Biochemist: The target is fibroblast growth factor: GGDGGAFPPGHFKDPKRLYCKNGGFFLRIHPDGRVDGVREKSDPHVKLQLQAEERGVVSIKGVCANRYLAMKEDGRLLASKCVTDECFFFERLESNNYNTYRSRKYSSWYVALKRTGQYKLGSKTGPGQKAILFLPMSAKS

The starting minibinder is: MSDEVIEYLARNAAARLKKMMKEPPTPEQERQLIEEIKRALAADPDAPSPKLKARAYRKVIEGQ

Structure prediction before any mutation:
Amino acid sequence: GGDGGAFPPGHFKDPKRLYCKNGGFFLRIHPDGRVDGVREKSDPHVKLQLQAEERGVVSIKGVCANRYLAMKEDGRLLASKCVTDECFFFERLESNNYNTYRSRKYSSWYVALKRTGQYKLGSKTGPGQKAILFLPMSAKS
Amino acid sequence: MSDEVIEYLARNAAARLKKMMKEPPTPEQERQLIEEIKRALAADPDAPSPKLKARAYRKVIEGQ
């Protein structure tokens, strides 16, 4: 996150947990870059920083892992140490008050978790699935 | 759906409803709006936000 400019977004003040409707898992970014979900909200790797790149577009960084969520060209989710064009997602508020996070680079594919807690391959995602529905809940406690 | 998730969704829906009202709700009315939305979400976790807000408004503000 952060740049050397004045007033980057307040990422230290308002970390988030991304709660997935499908199974109640929090999105988790491991120190080695693996991405999955866990139901335990006290897990240190569910603390995320959503940082606005522009209106409606965010990056998603694991606070502990210091890695950015990325969607790869084959639909894999992993977290990268470096920000690339694969690290940006359209953040949209849906009519049911959940958010979706759609890859900006691979714009038919969404961040998603299966009911097993594993991530769902982007090529298998689409509108209307519970797997793509997330709540950006406060992680300050 | 956990109580924390229900609380989160209900507070967000109530905040949006509050912004739409000609006269702001009293603190007690606001609390009652949140509680009615929480009750509705517990009964139907997939309920759309407009339905939740309309139901809560009728019960708390209009006295139905």

Structural biologist: Nothing here comes from an assay; every structure and every effect on binding is a model's prediction.

Biochemist: Binder A13 grazes target N97, and binder S49 hydrogen-bonds to it. Would A13K/S49D improve our hit?

Structural biologist: No, it's predicted to be a lateral change, so the starting design remains the incumbent. Binder K13 hydrogen-bonds to the target's N96 backbone and rests on N97, while D49 lies against N96. Two other hydrogen bonds appear, but those from binder positions 49 and 16 to target N97 disappear, so gains and losses may cancel.

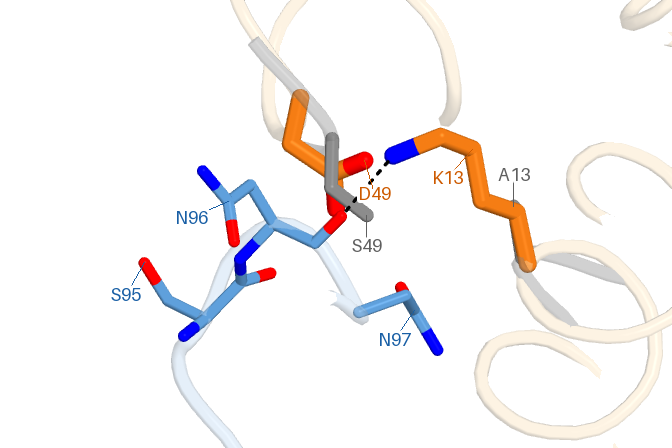
A13K/S49D near target S95, N96 and N97, with the old binder overlaid on the new pose, old side chains gray, new ones orange and target residues blue. These views use one predicted model apiece and draw its polar contacts as dashes; a bond that most other predictions lack is treated as absent in the text.

Biochemist: Binder V5, in helix 1, sits against target Y19 and M137. Up, down or flat after V5F?

Structural biologist: Far down, by prediction, so we keep valine. No reliable bound pose emerges, leaving no contacts to interpret. Perhaps the ring is hard to accommodate with the binder's bulky Y8 one helical turn away.

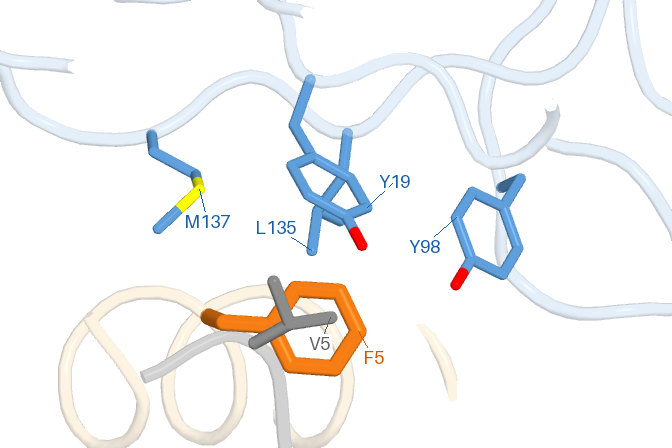
V5F beside target Y19, Y98, L135 and M137.

Biochemist: That Y8 covers target L135, P136 and M137 and hydrogen-bonds to the P136 backbone. How would binding shift with Y8A?

Structural biologist: It's predicted to strengthen greatly, making this mutant the incumbent. Alanine still touches target L135 and M137, and binder N12 now reaches target L93 and N97, hydrogen-bonding to the latter's backbone. Removing the ring probably lets helix 1 settle better, outweighing the lost links from binder R16 to target N97 and binder D46 to target K21.

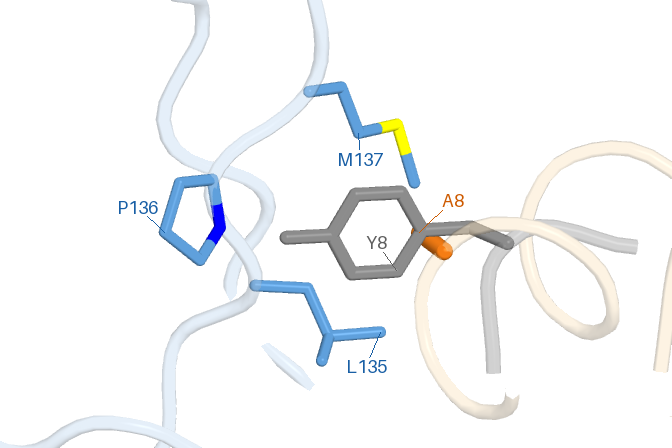
Y8A against target L135, P136 and M137.

Biochemist: Binder E4, early in helix 1, forms salt bridges with target R17 and K41. Could E4Q give a tighter hold?

Structural biologist: No, the modelled hold is much looser, so glutamate stays. Glutamine finds no lasting contact, and binder R16 loses its hydrogen bond to the target's L93 backbone. The swap preserves size but removes the negative charge, which suggests that charge anchors this end of the helix.

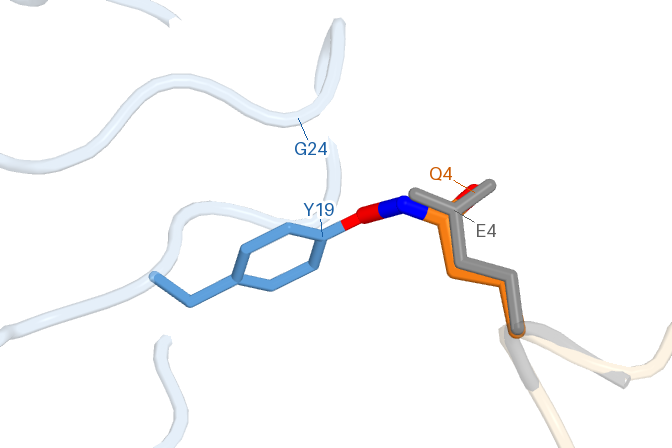
E4Q with target Y19 and G24, the old binder overlaid on the new pose.

Biochemist: Binder V5 still touches target Y19 and M137, and S49, in helix 3, hydrogen-bonds to target N97 and the S95 backbone. What would you expect V5F/S49A to do to binding, if anything?

Structural biologist: Strengthen it, according to the prediction, and both swaps carry forward. Binder F5 spans target Y19, L135 and M137, A49 meets target N96, and binder K53 gains a hydrogen bond to the target's S95 backbone. The smaller residue at position 8 may now leave room for a ring on this hydrophobic patch, though I can't divide the credit between the swaps.

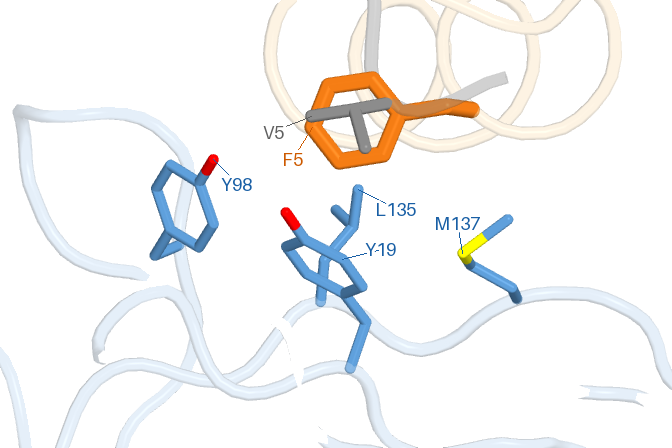
The V5F swap among target Y19, Y98, L135 and M137.

Biochemist: Binder R16, in helix 1, lies along target L93, E94 and S95, hydrogen-bonding to the L93 backbone. I only have budget for improvements. Does R16H qualify?

Structural biologist: It qualifies; predicted binding goes up, and it becomes the incumbent. The pose shifts, with histidine touching target L93 and hydrogen-bonding to N99. Binder K19 gains a salt bridge to target E91, binder N12 moves from target L93 to P136, and binder A49 from target N96 to L93. The shorter side chain plausibly allows a better seat on these strands.

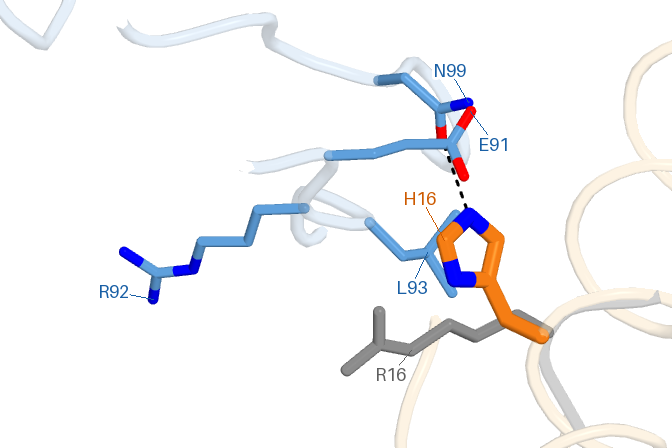
R16H with target E91, R92, L93 and N99, the old binder overlaid on the new pose.

Biochemist: Its neighbor in the binder, A15, has no stable target contact. Would trading the incumbent for A15H improve our hit?

Structural biologist: No, the computed change is lateral, and alanine stays. Histidine hydrogen-bonds to target E91, and the binder's A47 backbone to target N97. Such bonds may only repay the cost of displacing water.

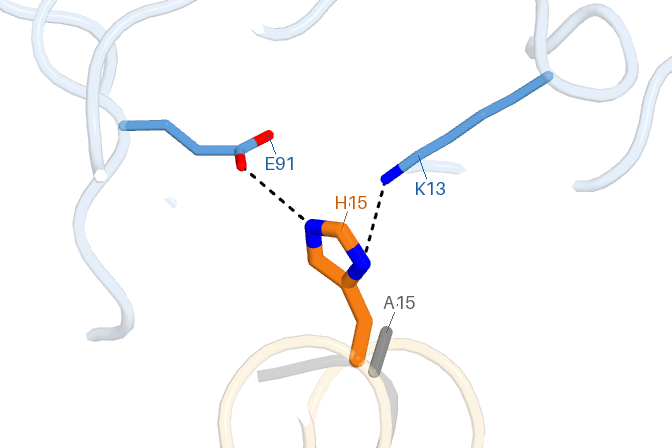
A15H near target K13 and E91.

Biochemist: Binder E4 now pairs with target K41 and touches M137. Binder N12, midway along helix 1, hydrogen-bonds to target N99 and the N97 backbone, and rests on L135 and P136. Up, down or flat after E4Q/N12F?

Structural biologist: Sharply down in the prediction, so neither is kept. The mutant can't be placed on the target with any certainty. Losing the charge was already costly alone, and phenylalanine cannot make asparagine's side-chain hydrogen bonds, so either or both could be responsible.

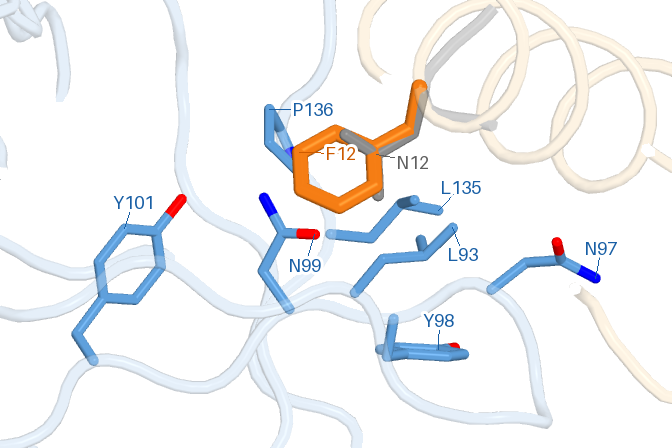
N12F overlaid on the earlier design's pose, with target L93, N97, Y98, N99, Y101, L135 and P136.

Biochemist: Binder A14, also in helix 1, makes no lasting contact with the target. How would binding shift with A14L?

Structural biologist: It isn't expected to shift, so the incumbent stands. Leucine finds no partner either, and its extra hydrophobic surface presumably has nothing on the target to cover.

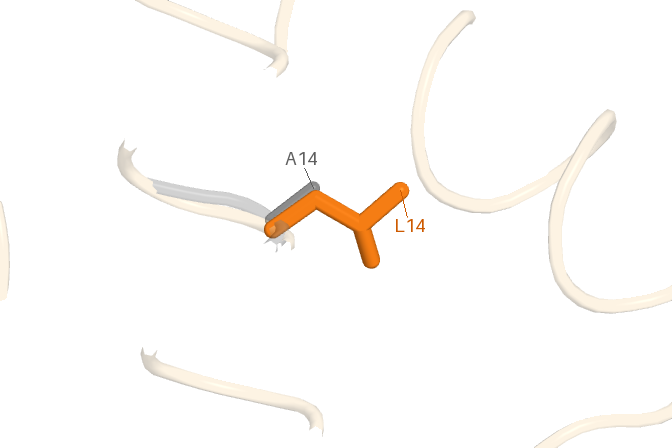
A14L, with no target residue near enough to draw.

Biochemist: Binder K22, in the loop after helix 1, has no regular partner on the target. Could K22E tighten the hold?

Structural biologist: No, the predicted hold stays similar, and we keep lysine. Glutamate is equally unengaged, probably too far from the interface for the charge reversal to matter.

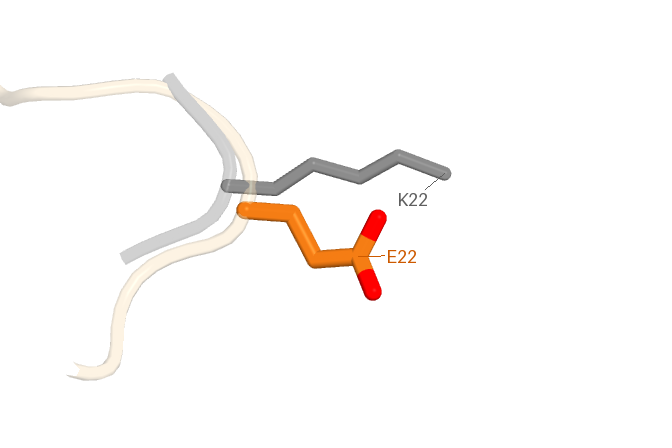
K22E, with no target residue within drawing range.

Biochemist: Binder M20, at the end of helix 1, just brushes target R55. What would you expect from M20H?

Structural biologist: Probably nothing; computed binding is about level, so methionine stays. Histidine makes no persistent contact, suggesting that the original touch contributes little.

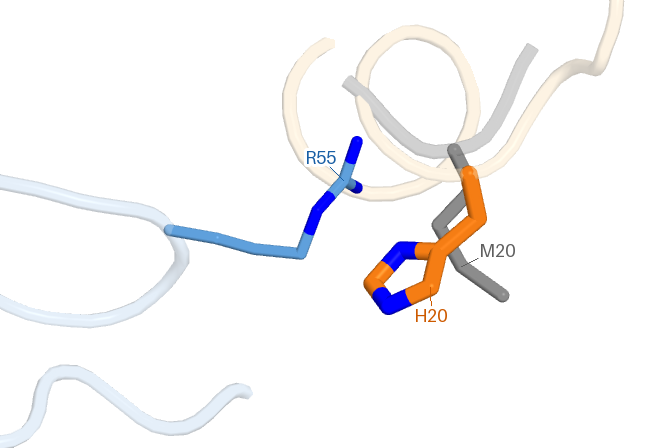
M20H near target R55.

Biochemist: Binder F5 rests on target Y19 and L135, while binder M21, in the loop, has no stable contact. Does F5V/M21V earn a place in my budget?

Structural biologist: It doesn't; predicted binding goes down, and both are dropped. Binder V5 only skims target Y98, L135 and M137, V21 stays unengaged, and binder E4 loses its contact with target M137. An underfilled patch at position 5 is the likelier cause, although this pair doesn't isolate it.

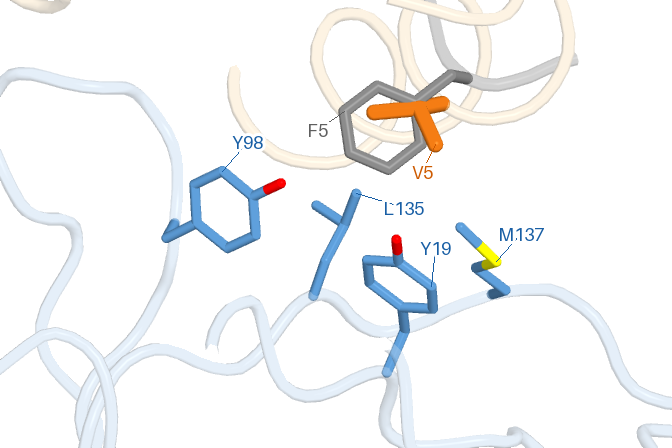
F5V beside target Y19, Y98, L135 and M137.

Biochemist: Binder K18, in helix 1, holds nothing on the target consistently. Would K18R improve on the incumbent?

Structural biologist: No, it's a lateral move in the model, so lysine remains. Arginine carries the same charge and gains no partner, which likely explains the indifference.

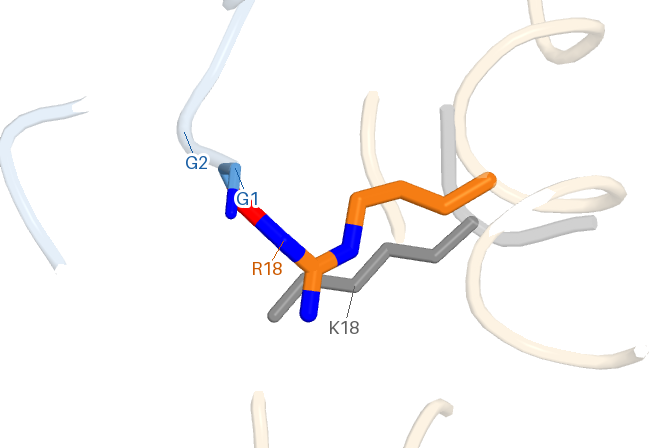
K18R with target G1 and G2.

Biochemist: Back to binder F5, on target Y19 and L135. Up, down or flat after F5M?

Structural biologist: Flat, as predicted here, and phenylalanine stays. Methionine retains the contact with target Y19, though not L135. A sizeable hydrophobic side chain seems sufficient, aromatic or not.

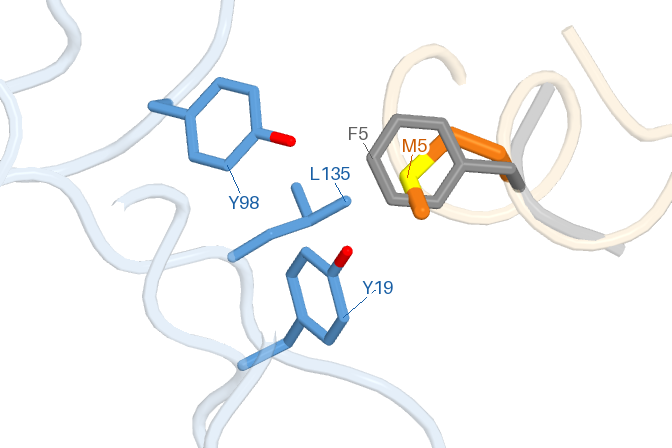
F5M against target Y19, Y98 and L135.

Biochemist: Binder E4 engages target K41 and M137, and binder N12 bonds to target N97 and N99 while touching L135 and P136. How would binding shift with E4Q/N12S?

Structural biologist: It's expected to weaken severely, so the incumbent stands. Glutamine still touches target M137 but has no salt bridge, and serine keeps only the hydrogen bond to target N99. Serine is probably too short to span asparagine's partners, but the missing charge could account for much of the drop.

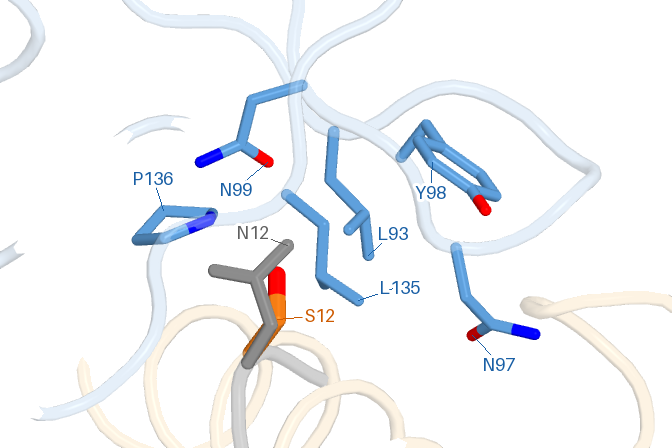
N12S among target L93, N97, Y98, N99, L135 and P136.

Biochemist: Take binder N12 with those same contacts, plus L41 in helix 2, which grazes target N97. Could N12L/L41I give a tighter hold?

Structural biologist: No, a far looser one is predicted, and neither swap is kept. Binder L12 nestles against target L93, Y98, N99 and P136 without either hydrogen bond, and I41 has no stable contact. The lost bonds may matter, and beta-branched isoleucine might disturb the binder's own helix packing.

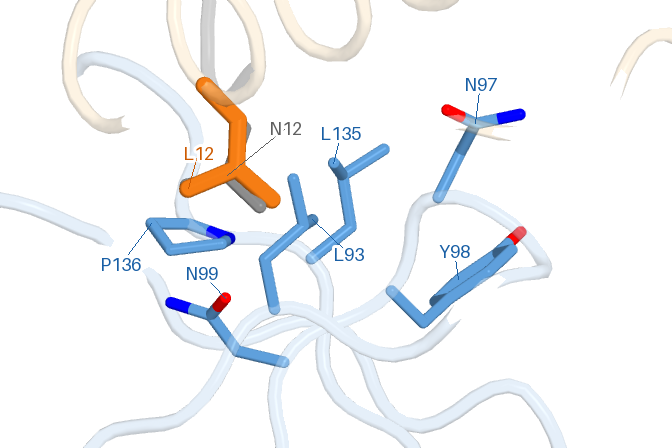
N12L, from the double mutant, with target L93, N97, Y98, N99, L135 and P136.

Biochemist: Binder L52, in helix 3, also lightly touches target N97. What would you expect L52Y to do?

Structural biologist: Weaken binding greatly, going by the prediction, so leucine stays. Tyrosine presses against target N97 and hydrogen-bonds to it, but binder N12 loses target L135 and binder A49 loses target L93. The larger ring may win its local contact by levering the binder out of position.

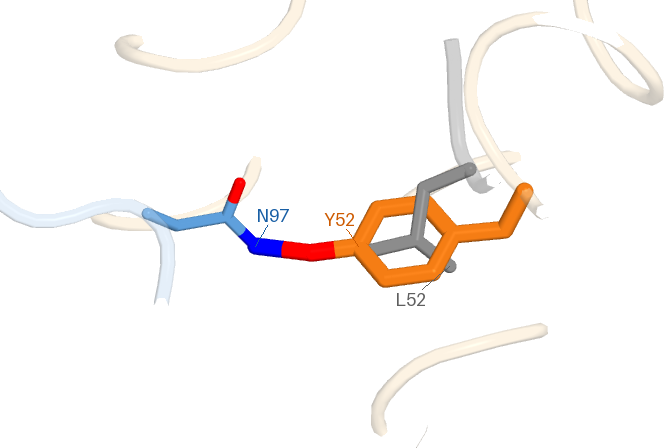
L52Y beside target N97.

Biochemist: Binder N12 still bridges target N97 and N99 and lies on L135 and P136. Does N12L alone qualify for my budget?

Structural biologist: It doesn't; modelled binding goes down, and asparagine stays. Leucine again touches target L93, Y98, N99 and P136, while the binder's A47 backbone bonds to target N97 and its P50 meets target S95. These gains apparently can't replace asparagine's hydrogen bonds. The drop is smaller than with N12L/L41I, suggesting that L41I adds harm in that pair.

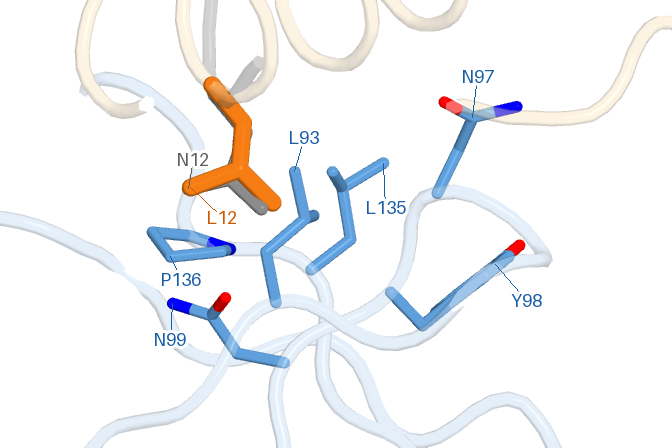
N12L alone, with target L93, N97, Y98, N99, L135 and P136.

Biochemist: Which design comes out best overall?

Structural biologist: The one carrying V5F/Y8A/R16H/S49A. It's predicted to bind far better than the start, with a confidently modelled interface. Its sequence is: MSDEFIEALARNAAAHLKKMMKEPPTPEQERQLIEEIKRALAADPDAPAPKLKARAYRKVIEGQ

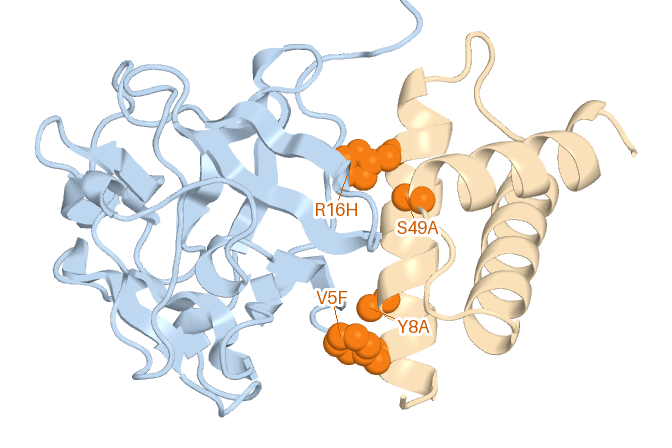
The final complex, with the target pale blue, the binder pale orange and the side chains of V5F/Y8A/R16H/S49A as orange spheres.

Biochemist: So what does this target want from a binder?

Structural biologist: The predictions favor helix 1 seated closely on the target's strands. That means a negative charge at binder position 4 facing target K41, a large hydrophobic residue such as phenylalanine or methionine at 5 against target Y19, and a small one at 8 over target L135 and M137. Binder L9 adds packing on target N97, Y98 and L135, though no swap tests it.

Farther along, they favor compact hydrogen-bonding side chains: asparagine at 12 for target N99 and the N97 backbone, and histidine at 16 for target L93 and N99. Binder K19 pairs with target E91, and helix 3 lends support through A49 and K53 around target L93, though none of those three is tested alone.

They argue against neutralizing binder position 4, putting tyrosine at 8 or 52, trading the polar bonds at 12 for hydrophobic bulk and, less certainly, shrinking 5 or placing isoleucine at 41. The peripheral swaps at 14, 15, 18, 20 and 22 make little predicted difference. Neighboring positions are best judged together, since phenylalanine at 5 is a severe setback in the starting design yet belongs to the best one.